Student: What is the target, and where does the antibody sit on it?

Tutor: It is a SWIM-type domain-containing protein from an uncultured Caudovirales phage, possibly just one domain of it. The modelled site spans helix, strand and loop residues. All structures and outcomes here are computed, with a prediction deciding each comparison in place of an experiment.

Student: The target sequence is: MKDVTMGIEWRTVQLFLEVDGVCEVEIDADNNSKVRCTCKSFSTVARCKHVKHVKKSMSENGGNYSISIPENVDEEEAFAAMGDTKLFRDFIIKYGKVEVLD

The starting Fv is: VH: QVQLQQPGTELVKPGASVKLSCKASGYTFTKYHIHWVKQRPGQGLEWIGHINPRDGETNYNEKFKRMATLTVDKSSSTAYMQLSSLTSEDSAVYYCARSTKELPTAFEYWGQGTSVTVSS VL: EIQMTQTTSSLSASLGDRVTISCRASQDISNNLNWYQQKPDGTVKLLIYYATSSLSGVPSRFSGSGSGTDYSLTISNLEQEDIATYFCQQWDGLPLTFGGGTKLEIK

The predicted pose of the binder on its target:
Amino acid sequence: MKDVTMGIEWRTVQLFLEVDGVCEVEIDADNNSKVRCTCKSFSTVARCKHVKHVKKSMSENGGNYSISIPENVDEEEAFAAMGDTKLFRDFIIKYGKVEVLD
Amino acid sequence: QVQLQQPGTELVKPGASVKLSCKASGYTFTKYHIHWVKQRPGQGLEWIGHINPRDGETNYNEKFKRMATLTVDKSSSTAYMQLSSLTSEDSAVYYCARSTKELPTAFEYWGQGTSVTVSS
Amino acid sequence: EIQMTQTTSSLSASLGDRVTISCRASQDISNNLNWYQQKPDGTVKLLIYYATSSLSGVPSRFSGSGSGTDYSLTISNLEQEDIATYFCQQWDGLPLTFGGGTKLEIK
């Protein structure tokens, strides 16, 4: 397997609902310190309430982010998603809890 | 290939204004922020501000807000910075820079800089 | 405003050396830090972002490290083309701010 783009694989870990649509917080698959968001604020100044929320949650959970998923999700689908960032994103879009921040 | 073209020098009298240009090529101009950075001789770098070419939205370092104005001309893919009421302390090299795709606050491509000299 | 300090303003080293350039933030910046190289002709290049991630095309002898308030750029196996001034820059808060720079010379 050729490793073409080290450190560029982003996993969507949390969805947030805003007035202008849904935004995604992503964490680099190989480096938990790299956190970004698709929202306008992050795309402008690399700061937003969504990344702040996710980073705070990680600091309170030993550096990991806990993802809320329904109880009866197909185990094979979940396992497959853990191995591929594109499948993981589809999985989070399909099953992930959408949060609303004040 | 991405290029940001800046004029090499500008000579300006104290109290006057100057409008510095930054001509972008090799990419879609409206997709990336343009930042401006000041460097006095032998000194570090100071961030002046940035502009989003799509809608003209700006953010300024408060230190420069009274003297710097950032604009764009989408039809010519050119960013401008006007500096007003210049003093000798404004003599510096001024860079424009384009953000990375992944991070709007990392400056991936830089112009060669315009050396502004303020003297009578 | 977040202040960035590069205590060493000038550094001399020999070809082949391992050189470490330090940068300290006035507060925790959560790895929101970039490193830049400015050549003597004024040309500026982004080397590292997110404190440790190299841009494509940057030689592997450049590496970034650190966390919290203390960060470092390490150049292994120093080469002639590495003669430059190196700046750190934080993006944890506005205004974006740079360290004062560390000028690297080959002796």

How do we name residues?

Tutor: Numbering is sequential along each chain. Antibody residues carry VH or VL, and all others belong to the target.

Student: The first step is VH H50T + VH L103F. The histidine packs against T44, the leucine against F42. What happens?

Tutor: Predicted binding is far weaker, with no reliable placement of the antibody. Threonine may fall short of T44, or phenylalanine may crowd F42; the pair cannot tell us which.

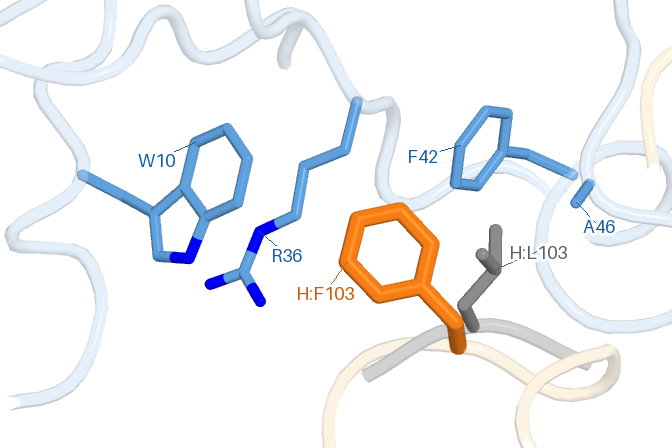
VH L103F near target W10, R36, F42 and A46, with the old side chain gray, the new one orange and target residues blue. Only one of the repeated predictions is pictured each time, with dashes for its possible hydrogen bonds; the text goes by what most predictions agree on, which may be fewer bonds.

Student: What about VL Y50R + VL S53E? In CDR-L2, the tyrosine lies against W10 and K34 and hydrogen-bonds to the V35 backbone. The serine packs and hydrogen-bonds with K34.

Tutor: It ranks far lower, and the binding mode becomes uncertain. Glutamate might suit K34, but arginine removes a ring and brings positive charge beside that lysine.

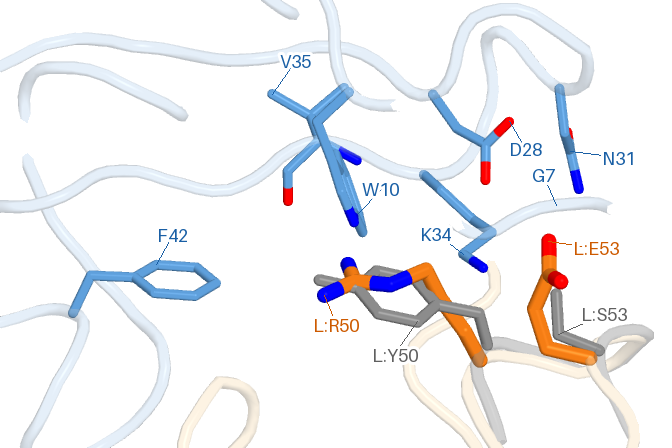
VL Y50R + VL S53E overlaid on the earlier pose, near target W10, N31, K34 and V35.

Student: And VL Y50T alone, replacing that same ring on W10 and K34?

Tutor: The modelled interface deteriorates sharply, leaving no trustworthy pose. Threonine keeps a hydroxyl but is probably too short to cover this patch.

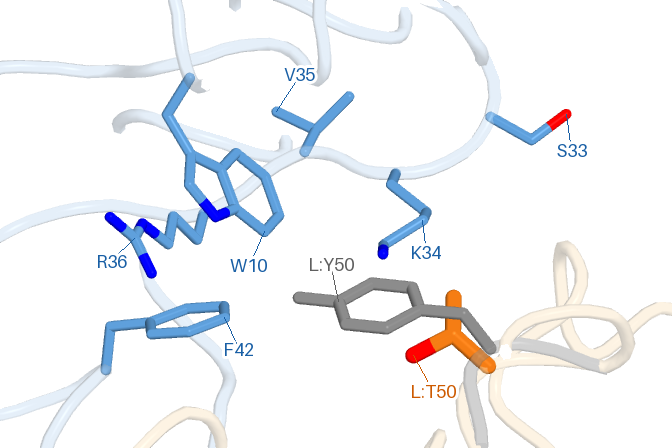
VL Y50T overlaid on the earlier pose, near target W10, K34 and V35.

Student: Next is VH H50V + VH E102F. The histidine rests on T44, while the glutamate grazes I8, W10 and R36.

Tutor: Predicted binding is much weaker, with no dependable structure. Both pairs that shrink VH H50 fare badly, though losing an acid near R36 could also explain this one.

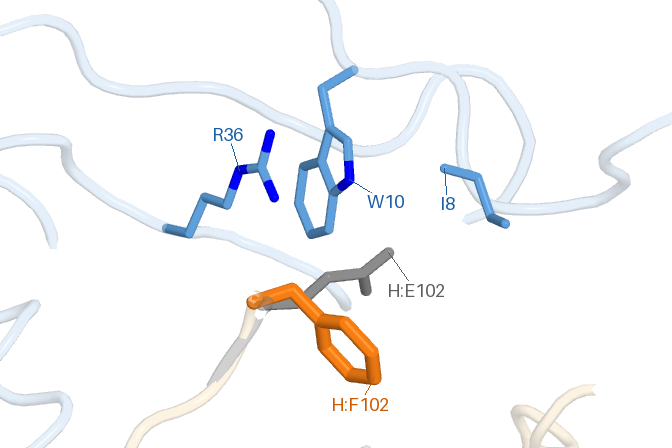
VH E102F overlaid on the earlier pose, near target I8, W10 and R36.

Student: How about VH E57K + VH N59L in CDR-H2? The glutamate forms a salt bridge with K40, and the asparagine brushes T44 and V45.

Tutor: This ranks far lower, and the prediction cannot settle on a complex. Lysine facing K40 plausibly turns attraction into repulsion, although the leucine may contribute.

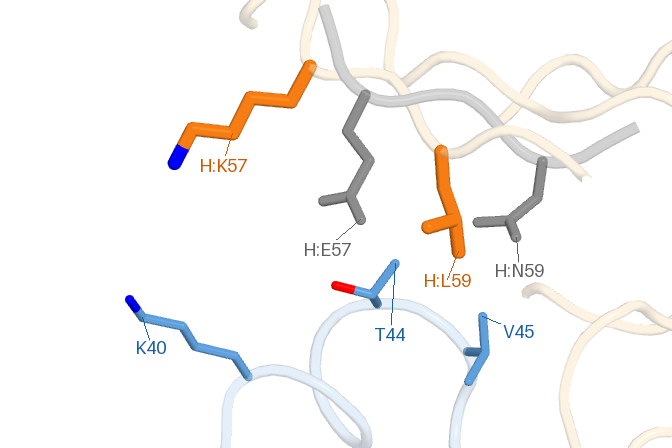
VH E57K + VH N59L near target K40, T44 and V45.

Student: VH P104, in CDR-H3, nestles against S43, T44 and A46. What does VH P104E do?

Tutor: It is predicted to impair binding severely, and the placement turns doubtful. Proline likely holds the loop's shape, whereas glutamate adds flexibility and pushes charge against an uncharged surface.

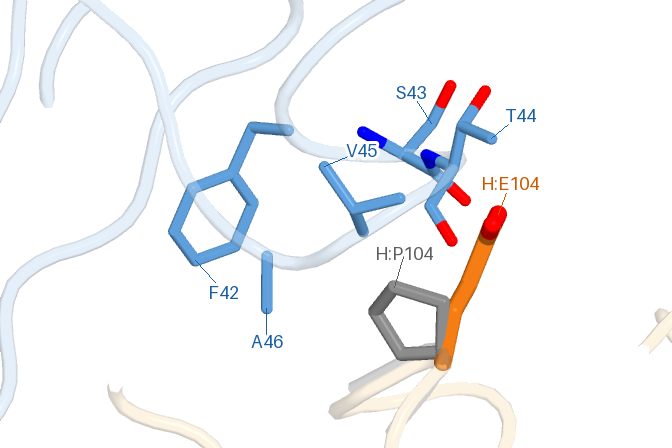
VH P104E overlaid on the earlier pose, near target S43, T44 and A46.

Student: Now VL Y49N + VL G93N. The framework tyrosine just reaches K34, and the CDR-L3 glycine just reaches R47.

Tutor: The modelled interface improves, making this the best design so far. VL N93 packs against R47, VL N49 has no lasting target contact, and VL Y50 loses its packing on W10. The added side chain at R47 may help, but this step cannot divide the credit.

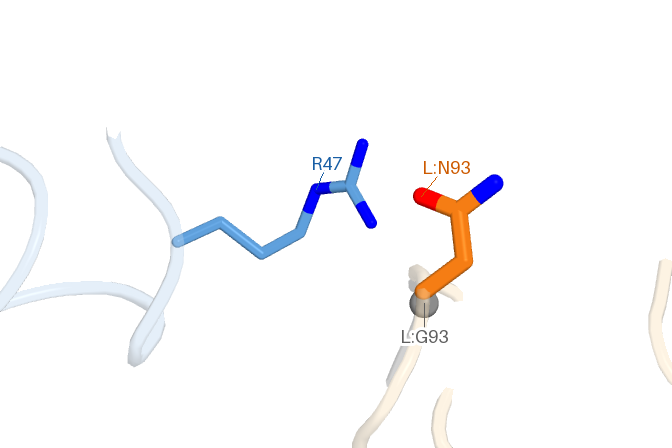
VL G93N beside target R47.

Student: On that design, what about VH F107L + VL W91F? The phenylalanine has no consistent target contact, and the tryptophan sits on A46.

Tutor: It ranks about level, so neither is kept. VL F91 still covers A46 and VH L107 stays off the target. A smaller ring appears sufficient for that alanine.

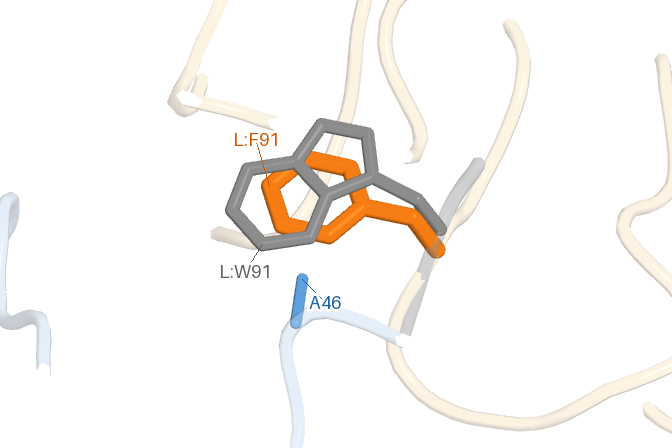
VL W91F beside target A46.

Student: Then VH L103I + VL Y50R? The leucine contacts F42, and the tyrosine now packs only on K34.

Tutor: Predicted binding is far weaker, without a credible pose. Every variant lacking a ring at VL 50 has fared badly, though isoleucine's different branching could also matter.

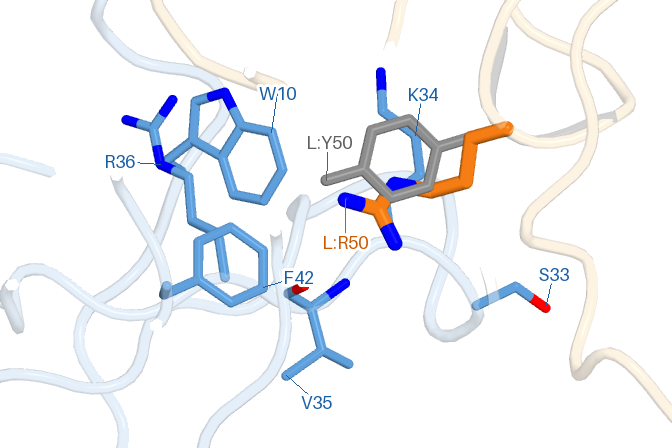
VL Y50R overlaid on the earlier pose, near target W10, K34 and R36.

Student: What of VH D55Y + VH E102V? At this point the aspartate only skims K40, and the glutamate R36.

Tutor: The design ranks much lower, and its placement is unresolved. Removing two acids near basic residues may cost attraction that acts even without close contact.

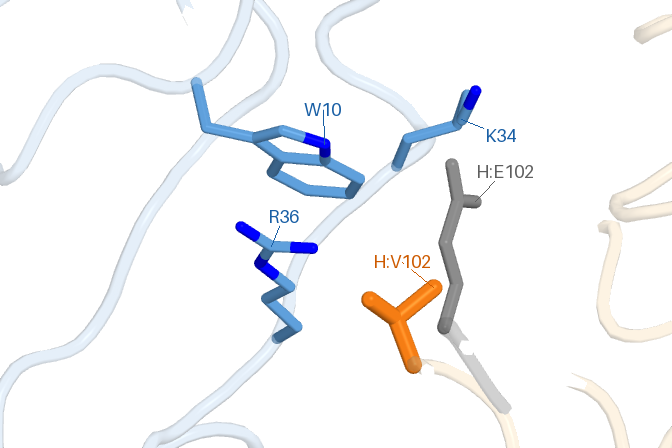
VH E102V overlaid on the earlier pose, near target W10, K34 and R36.

Student: VL N31, in CDR-L1, lightly touches S33. How does VL N31F fare?

Tutor: Predicted binding is stronger, and it becomes the best design so far. The ring packs against S33, probably covering surface that the shorter asparagine leaves open.

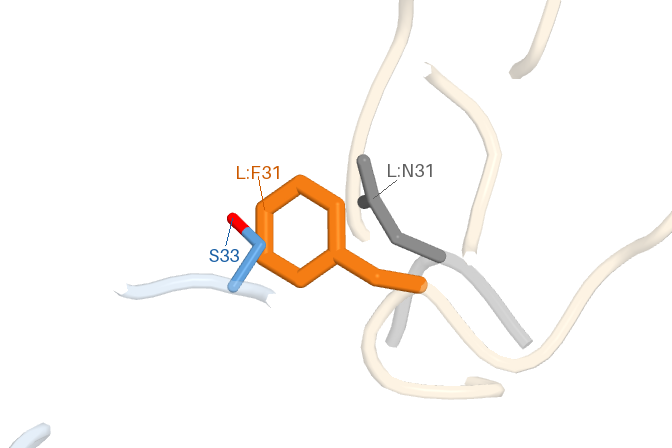
VL N31F beside target S33.

Student: And VH N59G, where the asparagine makes glancing contact with T44 and V45?

Tutor: The modelled interface deteriorates. Glycine keeps no regular contact, and packing is lost between VH L103 and F42 and between VL N93 and R47. The asparagine may help steady the wider arrangement.

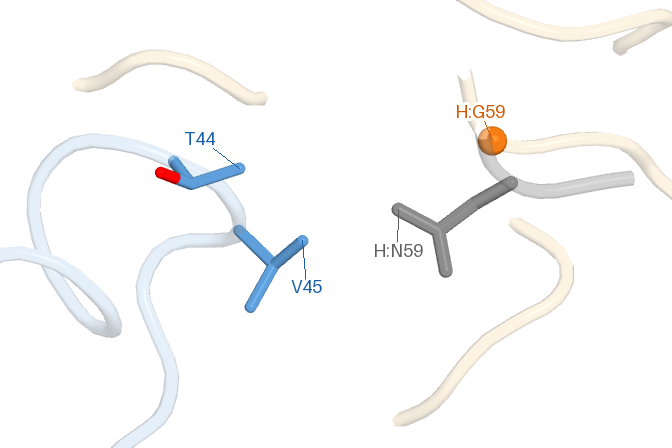
VH N59G near target T44 and V45.

Student: Next, VH T105V + VL Y50W. The threonine lies against V45 and A46, and the tyrosine is back against W10 as well as K34.

Tutor: The pair is predicted to improve binding, and both are carried forward. Each keeps its partners, although VH L103 is off F42 and VH P104 loses packing on V45. Valine may better match two nonpolar residues, and tryptophan offers a broader ring; either could be responsible.

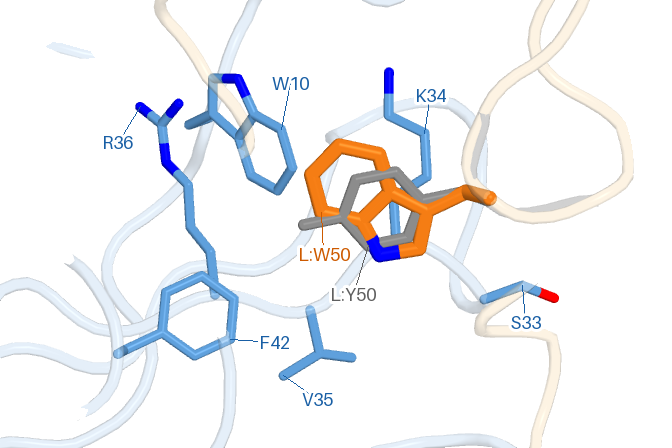
VL Y50W near target W10, K34 and V35.

Student: What about VL N49Y + VL L94Y? The asparagine stays clear of the target, and the leucine packs on V45.

Tutor: It ranks lower. VL Y49 grazes I8, while VL Y94 packs on V45 and R47 and hydrogen-bonds to the V45 backbone. Other contacts appear too, but the VH E57 salt bridge to K40 goes, as does packing of VH H50 on T44 and VH V105 on V45. Those losses may outweigh the gains.

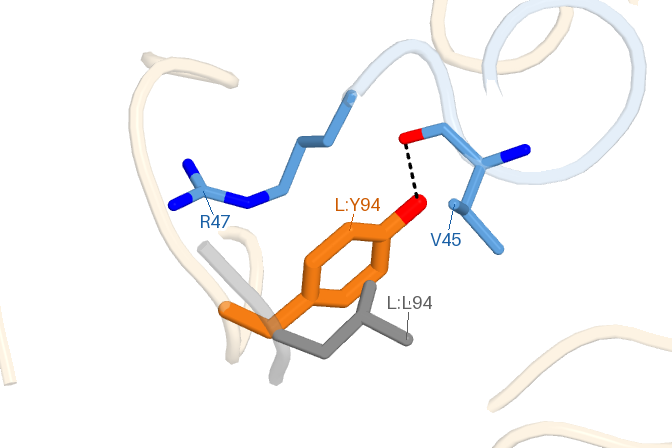
VL L94Y near target V45 and R47.

Student: VL S30 hydrogen-bonds to K55 through its side chain and backbone. What does VL S30W give?

Tutor: Predicted binding is essentially unchanged, so serine stays. Tryptophan spreads across S33, V35, K55 and M58, apparently trading hydrogen bonds for packing of similar worth.

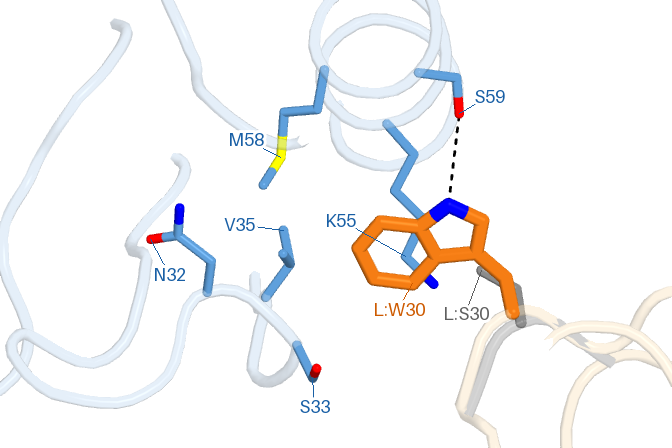
VL S30W near target S33, V35, K55 and M58.

Student: And VL N49Y by itself, replacing the asparagine that sits off the target?

Tutor: Predicted binding is weaker. Tyrosine brushes I8, VL W50 gains contacts with K34 and V35, and VH D55 bridges to K40, but VL S30 and VL N32 lose their hydrogen bonds to K55. The ring may shift how the antibody sits. It could also account for the earlier drop with VL L94Y.

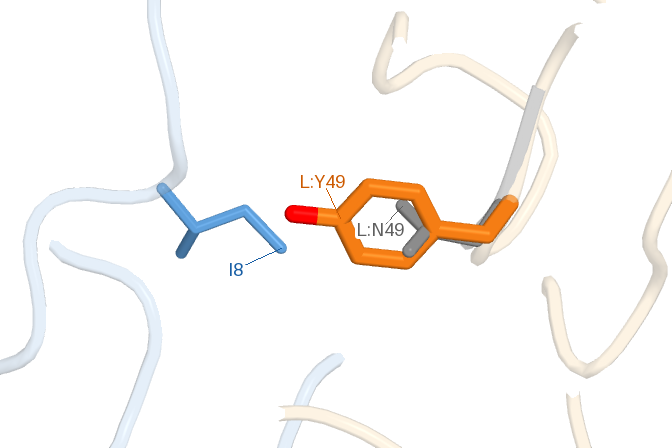
VL N49Y near target I8, with the earlier binder overlaid on the new pose.

Student: What happens with VH S99T + VH A106I? Neither original residue keeps contact with the target.

Tutor: The modelled interface deteriorates greatly, though neither replacement engages the target. CDR-H3 gains packing on I8, F42 and V45, while VH H50 leaves T44, VL S30 loses a bond to K55 and VL S53 stops packing on K34. Extra bulk may reshape the loop, but the contacts hardly explain so large a fall.

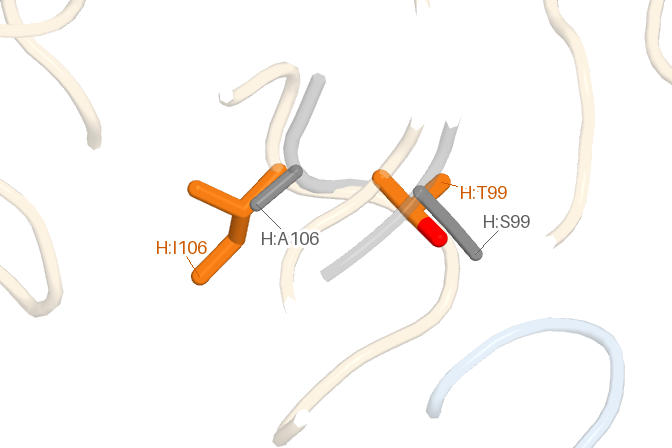
VH S99T + VH A106I, with no target residue close enough to draw.

Student: And VH H33F + VL S30W? The histidine skims S43 and T44, and the serine bonds to K55.

Tutor: It ranks about the same, and neither is kept. VH F33 packs on T44, while VL W30 covers its earlier patch and hydrogen-bonds to S59. Since the tryptophan alone is neutral, the phenylalanine seems to add little.

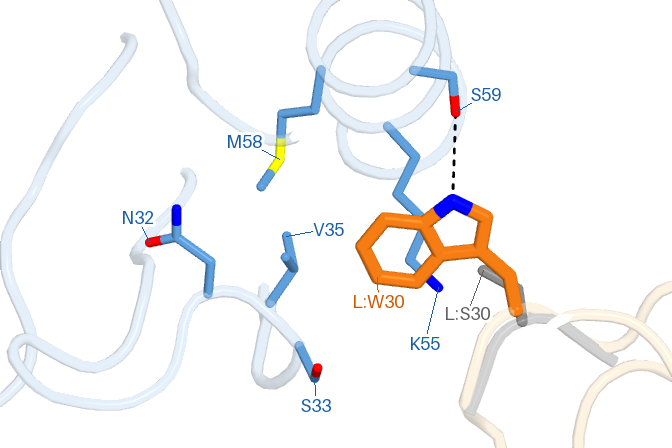
VL S30W near target S33, V35, K55, M58 and S59.

Student: Which design is best overall?

Tutor: The one carrying VH T105V + VL N31F + VL Y49N + VL Y50W + VL G93N. It ranks far higher than the start, with a confidently modelled interface. Its sequence is: VH: QVQLQQPGTELVKPGASVKLSCKASGYTFTKYHIHWVKQRPGQGLEWIGHINPRDGETNYNEKFKRMATLTVDKSSSTAYMQLSSLTSEDSAVYYCARSTKELPVAFEYWGQGTSVTVSS VL: EIQMTQTTSSLSASLGDRVTISCRASQDISFNLNWYQQKPDGTVKLLINWATSSLSGVPSRFSGSGSGTDYSLTISNLEQEDIATYFCQQWDNLPLTFGGGTKLEIK

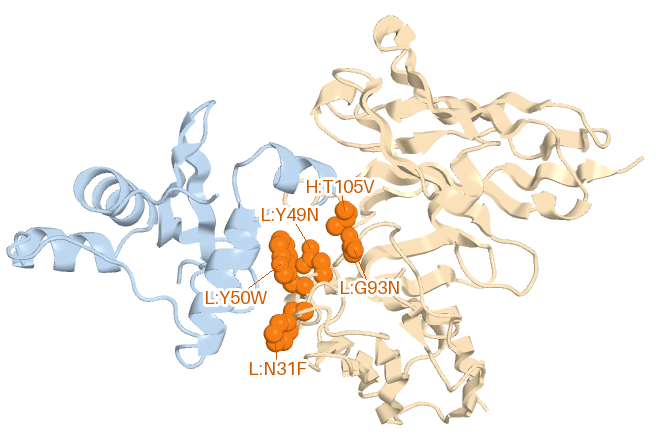
The final complex, with the target pale blue, the binder pale orange and side chains that differ from the start as orange spheres.

Student: So what does this target want from a binder?

Tutor: The predictions favor a large aromatic at VL 50 against W10 and K34, and phenylalanine at VL 31 over S33. The stretch from S43 to A46 is held by VH H50 and mostly nonpolar side chains: VH P104, VH V105, VL L94 and a ring at VL 91. Polar partners complete the site, with VH E57 at K40, VL T52 at N31, VL S53 at K34, VL S30 and VL N32 at K55, and the VL D92 backbone at R47.

They disfavor losing the VL 50 ring, glutamate at VH 104, glycine at VH 59 and tyrosine in place of VL N49. From paired substitutions only, they also caution against removing acids near K40 and R36, shrinking VH H50, or enlarging VH S99 and VH A106. Added contacts are not enough by themselves, since they often come at the expense of existing ones.